Biochemist: This site on a DUF433 domain-containing protein from a Dehalococcoidia bacterium mixes aromatic rings with acidic side chains. How does a binder cover the greasy parts without leaving the charges unpartnered? We begin with an 86-residue minibinder.

The target sequence is: MEKIVEDFIEIGPDGTAYLRGTDIAVADIIFVYNNSGGSFAAIARHFPELSEEQVDAAFLYFEENTAQVYRDLSNRY

The starting binder is: QLTKEEKEEIEEEIEYLEEMLKNNPGTKDILADAGDDFDTTKAELKRLLKEAKEVGDKEEADAVRRMLFMVRLQKKLMKLEKKLAQ

Structural biologist: All the structures and binding effects here are computed, and none is measured. At the start, binder helix 1 lays Y16, L17 and M20 against a patch that includes the target's F62, T66, A67 and Y70. Binder helix 4 sets F69 among target aromatics, while its R65 and R72 pair with target acids.

Biochemist: True or false: compared with the starting binder, D39E+K46N changes binding very little.

Structural biologist: True, the predictions are about level. Both swaps sit in binder helix 3. Position 39 has no lasting target contact with either acid, and K46 only grazes the target's M1, a touch that asparagine loses. Some contacts shift elsewhere, but we keep the starting design.

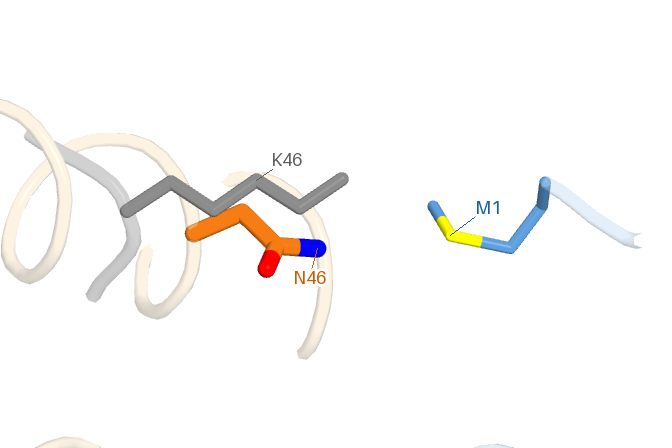
K46N beside target M1, with the old side chain gray, the new one orange and target residues blue. In every panel, a dashed line is a polar contact in that particular model; the description keeps to bonds found in a majority of the models.

Biochemist: Does M20F do anything to binding at all?

Structural biologist: Yes, it is predicted to strengthen it. In helix 1, methionine lies against the target's N34 and F62, whereas phenylalanine reaches target Y33, F62 and Y70. A rigid ring probably fills this aromatic patch better than a flexible chain. This mutant becomes the best design so far.

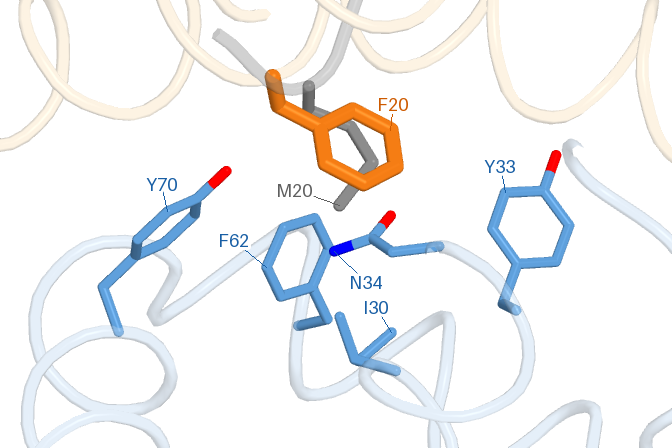
M20F among target I30, Y33, N34, F62 and Y70.

Biochemist: Assess whether adding Y16I+R72H damages binding.

Structural biologist: It doesn't; predicted binding is stable. Isoleucine keeps the tyrosine's contacts with target A67 and Y70 and adds T66. In helix 4, histidine replaces the arginine's salt bridge to target E63 with a hydrogen bond. Both swaps may be tolerated, or their effects may cancel. Neither is kept.

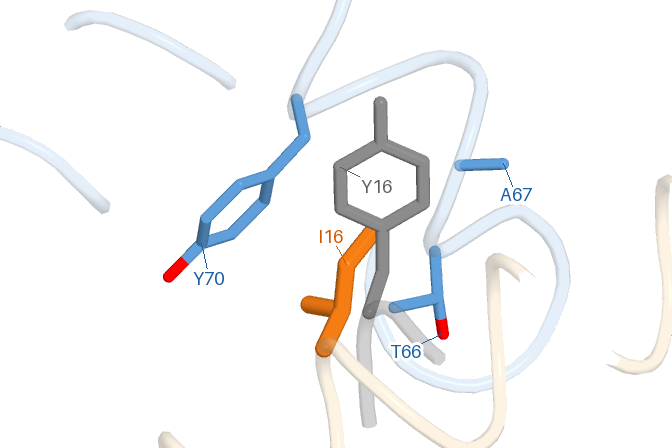
Y16I with target T66, A67 and Y70.

Biochemist: True or false: K76R makes little difference against the best design so far.

Structural biologist: True, in the model. This helix 4 lysine forms a salt bridge with target E64 and a hydrogen bond to the backbone of E63. Arginine loses that hydrogen bond but keeps the bridge and rests against E64, apparently an even trade. Lysine stays.

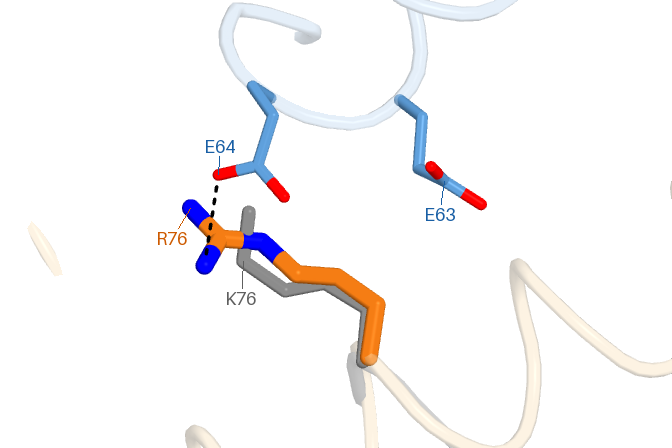
K76R next to target E63 and E64.

Biochemist: Does E12Y+F20M affect binding?

Structural biologist: Yes, it is expected to weaken it. In helix 1, E12 touches target A67 and pairs with R71, while tyrosine finds no stable partner. Methionine at 20 touches target Y33, N34 and F62 but loses Y70. That fits the earlier preference for phenylalanine, though the lost salt bridge could also contribute. We keep E12 and F20.

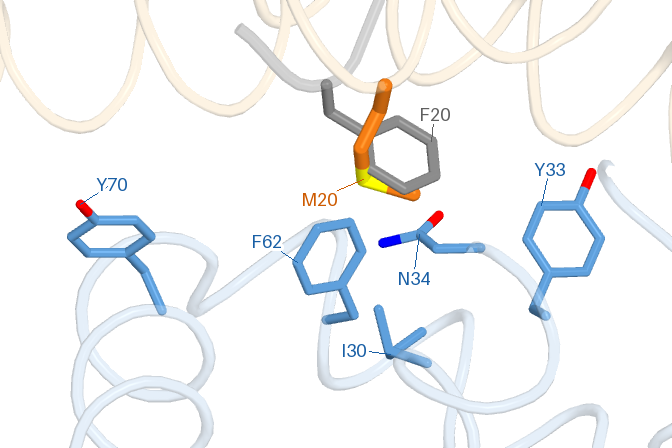
F20M with target I30, Y33, N34, F62 and Y70.

Biochemist: Assess whether Y16D+L17N harms binding.

Structural biologist: It does; predicted binding suffers badly. Aspartate leaves target A67 but touches T66 and Y70, with a backbone hydrogen bond to the latter. Asparagine hardly reaches target T66, where leucine had rested, and binder E12 loses its bridge to target R71. Polar groups are probably costly to bury here, though I can't divide the blame. Both are dropped.

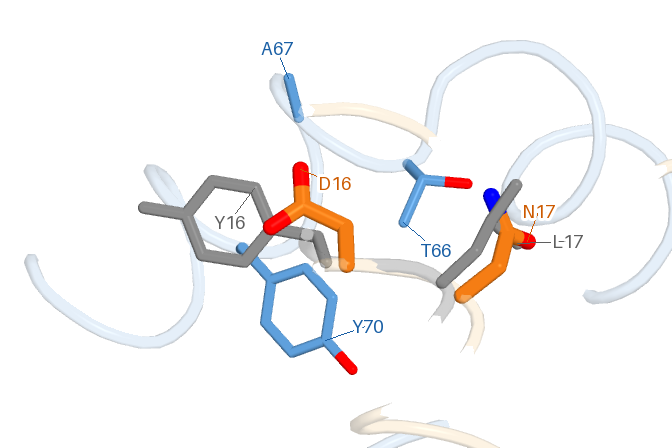
Y16D+L17N facing target T66, A67 and Y70.

Biochemist: True or false: K53L+R66Y leaves binding much as it is.

Structural biologist: False; computed binding deteriorates sharply. Leucine in helix 3 gives up the lysine's salt bridge to target E52. In helix 4, R66 lies against target G38, while tyrosine contacts Y33 instead. Removing two positive charges facing an acidic target is a plausible cause, and neither swap is kept.

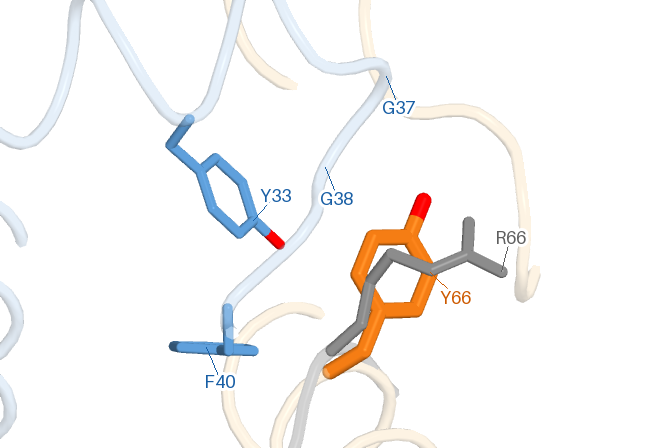
R66Y near target Y33, G37, G38 and F40.

Biochemist: Does Y16A+K53R change anything?

Structural biologist: Yes, binding is predicted to strengthen. Small as it is, alanine keeps the contacts with target A67 and Y70 and adds T66, perhaps letting helix 1 sit more snugly. Arginine extends the lysine's pairing with target E52 to D56. Either could be responsible, and both enter the best design so far.

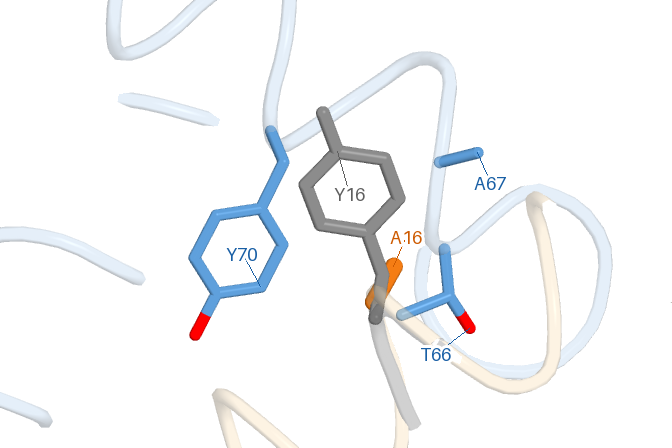
Y16A against target T66, A67 and Y70.

Biochemist: Assess whether E13M+A16Y+E19L damages binding.

Structural biologist: It does, severely, according to the prediction. All three are in helix 1. Methionine touches target T66 and A67 but loses the glutamate's hydrogen bonds to their backbone. Tyrosine at 16 leaves those residues for the target's F62 and L73, retaining Y70, while leucine at 19 loses the glutamate's contact with target Y70. Lost hydrogen bonds and added bulk could both matter. We discard all three.

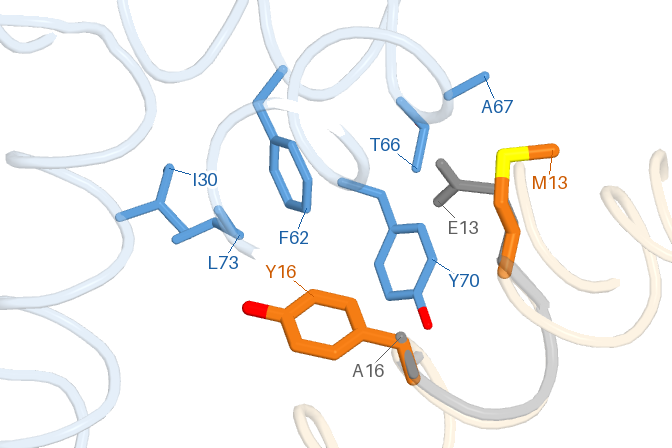
A16Y and E13M, with the old binder laid onto the new pose, near target I30, F62, T66, A67, Y70 and L73.

Biochemist: True or false: E13N alters binding very little.

Structural biologist: False; modelled binding improves. Asparagine keeps the hydrogen bonds to the backbone of target T66 and A67, though it no longer leans on T66. A short, neutral amide may serve those backbone groups without bringing another negative charge to an acidic surface. Binder K76 also trades its hydrogen bond to target E63 for a bridge to E64. N13 is carried forward.

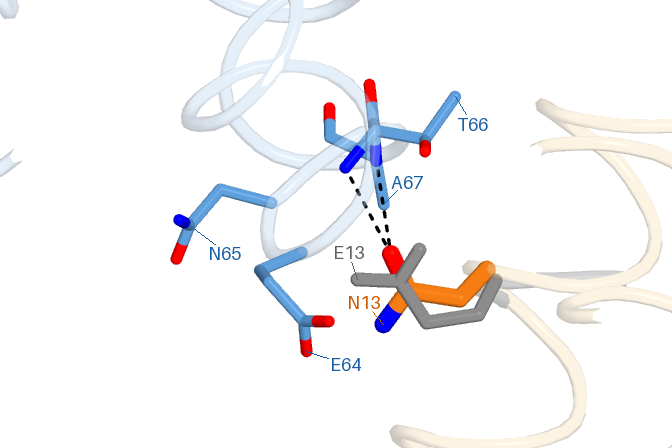
E13N beside target E64, N65, T66 and A67.

Biochemist: In this background, does K76R do anything at all?

Structural biologist: Not really, it is predicted to be neutral. Both side chains lie against target E63, but arginine lacks the lysine's salt bridge to E64. That particular pairing seems to be worth little, and we stay with lysine.

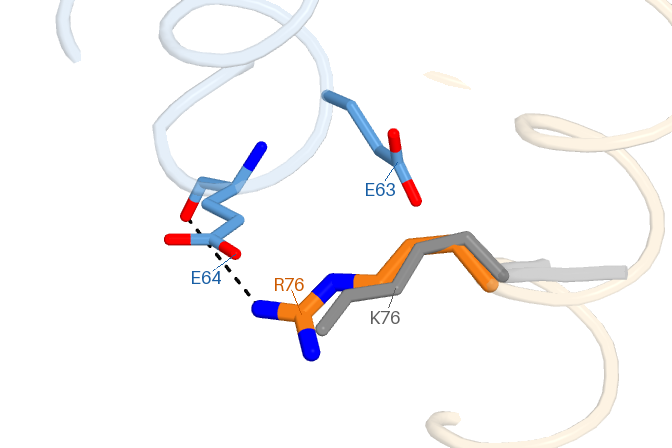
K76R alongside target E63 and E64.

Biochemist: Assess whether L17A hurts binding.

Structural biologist: It does; binding is expected to suffer. Leucine rests on target T66, which alanine only brushes, and contacts from binder N24, L73 and K76 also fall away. This lone swap suggests that position 17 needs enough nonpolar reach to support the interface. Leucine stays.

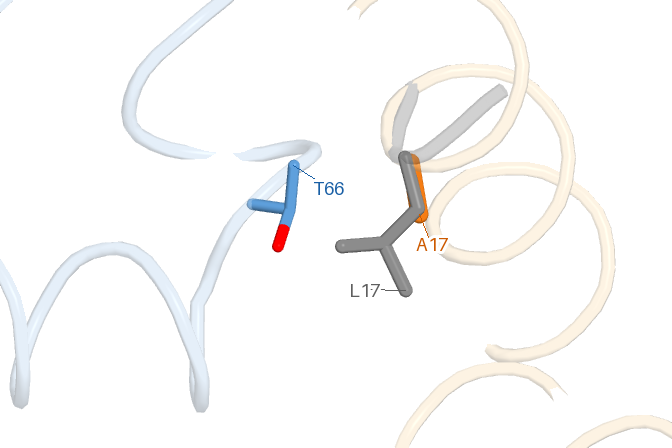
L17A opposite target T66.

Biochemist: True or false: E12D+R66F has little effect.

Structural biologist: False; predicted binding deteriorates. Aspartate preserves the salt bridge to target R71. Phenylalanine meets target Y33 and F40 but loses the arginine's hydrogen bond to the G38 backbone, and binder N24 loses its hold on target Y33 and N34. I suspect position 66, given the tyrosine mutant, but neither aromatic swap appears alone. This pair is dropped.

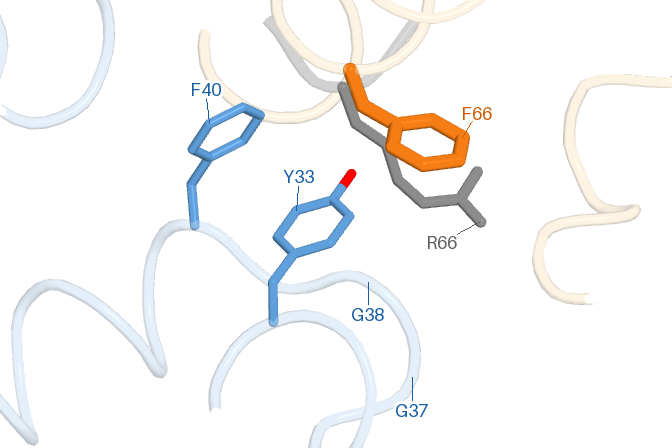
R66F near target Y33, G37, G38 and F40.

Biochemist: Does N13R make any difference?

Structural biologist: Yes, it greatly weakens computed binding. Arginine gains a salt bridge to target E64 but abandons the hydrogen bonds to the T66 and A67 backbone. Those bonds probably position helix 1 in a way that a long, flexible ion pair cannot. We keep N13.

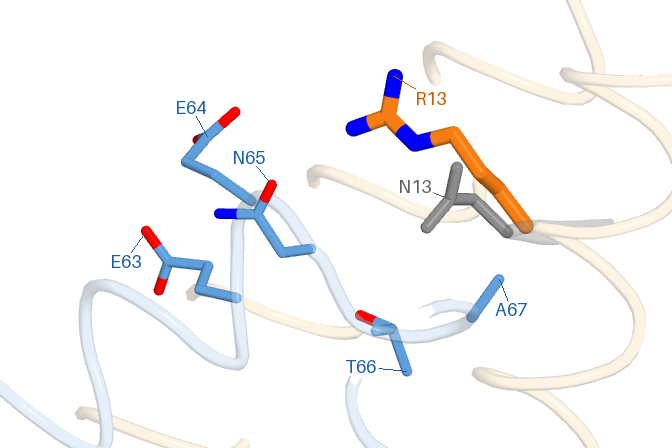
N13R with target E63, E64, N65, T66 and A67.

Biochemist: Assess whether K28L damages binding.

Structural biologist: It doesn't; the prediction holds steady. Position 28 is in helix 2, and neither lysine nor leucine makes lasting contact with the target, so the added hydrophobic surface has no target residue to cover. The swap is not adopted.

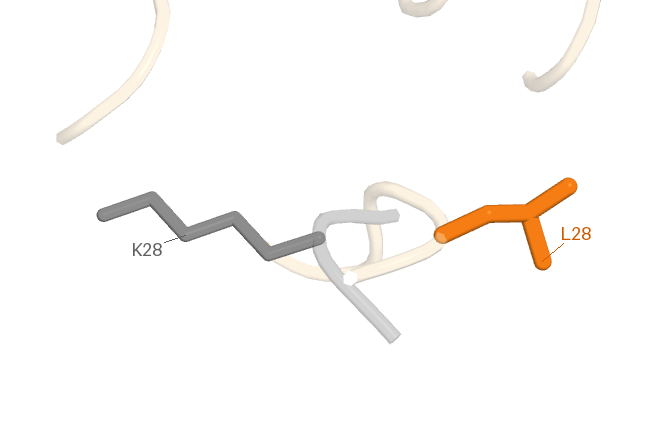
K28L, with no target residue close enough to be drawn.

Biochemist: True or false: E19F+K82E barely changes binding.

Structural biologist: True, as modelled. Phenylalanine lies against target Y70, just as glutamate does, so a ring brings no new partner. Position 82, near the end of helix 4, stays clear of the target with either charge. The best design so far is unchanged.

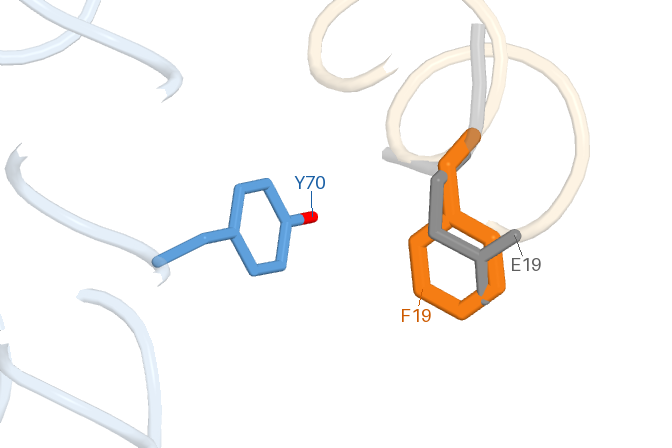
E19F beside target Y70.

Biochemist: Does A16S+R53P+K76A affect binding?

Structural biologist: Yes, the model predicts a steep drop. Serine keeps the alanine's contacts with target T66, A67 and Y70 but puts a hydroxyl among them. Proline removes the bridge to target E52 and may distort helix 3. Alanine at 76 loses the bridge to target E64 and scarcely reaches E63. Any of these could contribute, and none is kept.

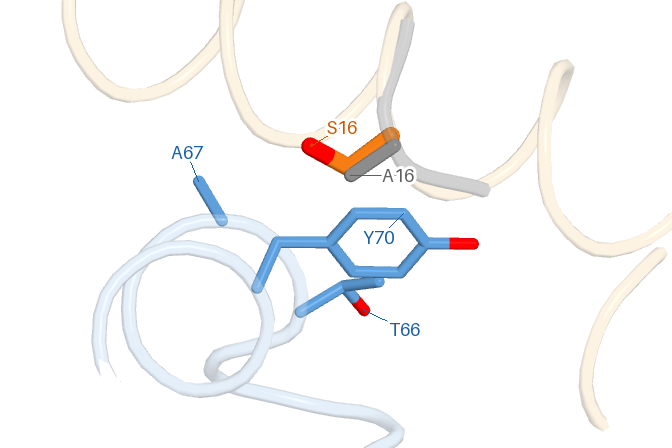
A16S against target T66, A67 and Y70.

Biochemist: Assess whether E12D+N24Q+L73Y harms binding.

Structural biologist: It doesn't; predicted binding improves. Aspartate still pairs with target R71. In the loop after helix 1, glutamine stays against target Y33 and hydrogen-bonds to it, where asparagine bonded to N34. In helix 4, tyrosine keeps the leucine's contact with target E63, adds F62 and hydrogen-bonds to the F59 backbone. Binder R66 also engages target Y33. Combining packing with hydrogen bonding may explain the gain, but no swap is isolated. All three are carried forward.

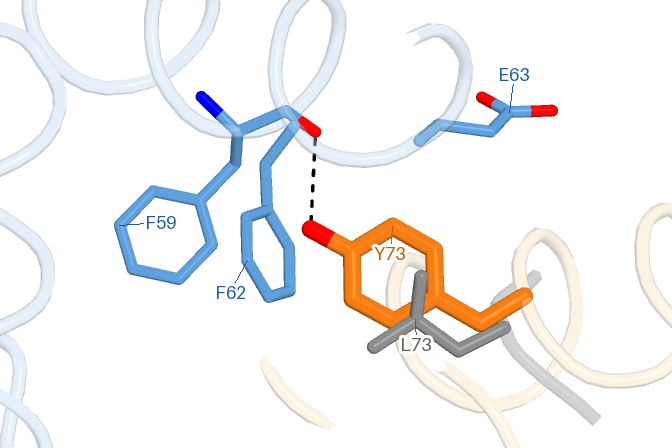
L73Y with target F59, F62 and E63.

Biochemist: True or false: D12S+N13L+Q24I changes binding very little.

Structural biologist: False; predicted binding falls a long way. Serine loses the bridge to target R71, as does binder E9. Leucine touches target T66 and A67, and isoleucine touches Y33, but neither side chain can make its predecessor's hydrogen bonds. Packing seems a poor replacement for these polar links, so we discard the mutant.

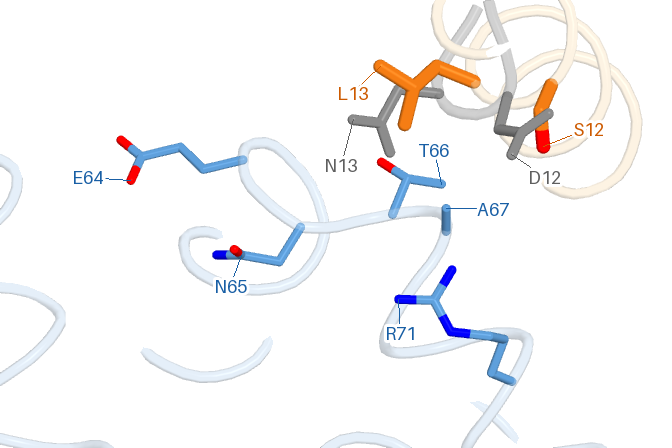
N13L and D12S near target E64, N65, T66, A67 and R71.

Biochemist: Which design comes out best overall?

Structural biologist: The one carrying E12D+N13, or, written in full against the start, E12D+E13N+Y16A+M20F+N24Q+K53R+L73Y. It is predicted to bind far better than the starting design, and its interface is modelled with confidence.

Its sequence is: QLTKEEKEEIEDNIEALEEFLKNQPGTKDILADAGDDFDTTKAELKRLLKEAREVGDKEEADAVRRMLFMVRYQKKLMKLEKKLAQ

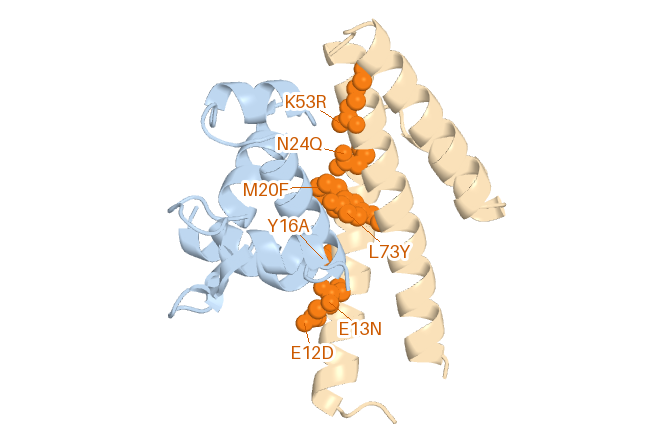
The whole final complex, with the target pale blue, the binder pale orange and side chains that differ from the start as orange spheres.

Biochemist: So what does this target want from a binder?

Structural biologist: On helix 1, the predictions favor a short amide at 13 for the backbone of target T66 and A67, leucine at 17 against T66, and phenylalanine at 20 against Y33 and F62. Single swaps support each of these. With less certainty, they favor alanine at 16, acids at 9 and 12 for target R71, and glutamine at loop position 24 for target Y33.

On helix 4, the favored design sets F69 against target F40, F59 and L60, with Y73 reaching the F59 backbone and R66 bonding to Y33. Binder R53, R65, R72 and K76 face the target's acidic E52, D56, E63 and E64. Binder F69 and R65 are never varied, so their importance is inferred from contacts alone.

The predictions argue against giving up the backbone hydrogen bonds at 13 or trimming 17 to alanine. Combined swaps also caution against polar residues at 16, aromatic rings at 66 and losing the positive charge at 53. The swaps at 28, 39, 46 and 82, which have little or no target contact, offer no predicted gain.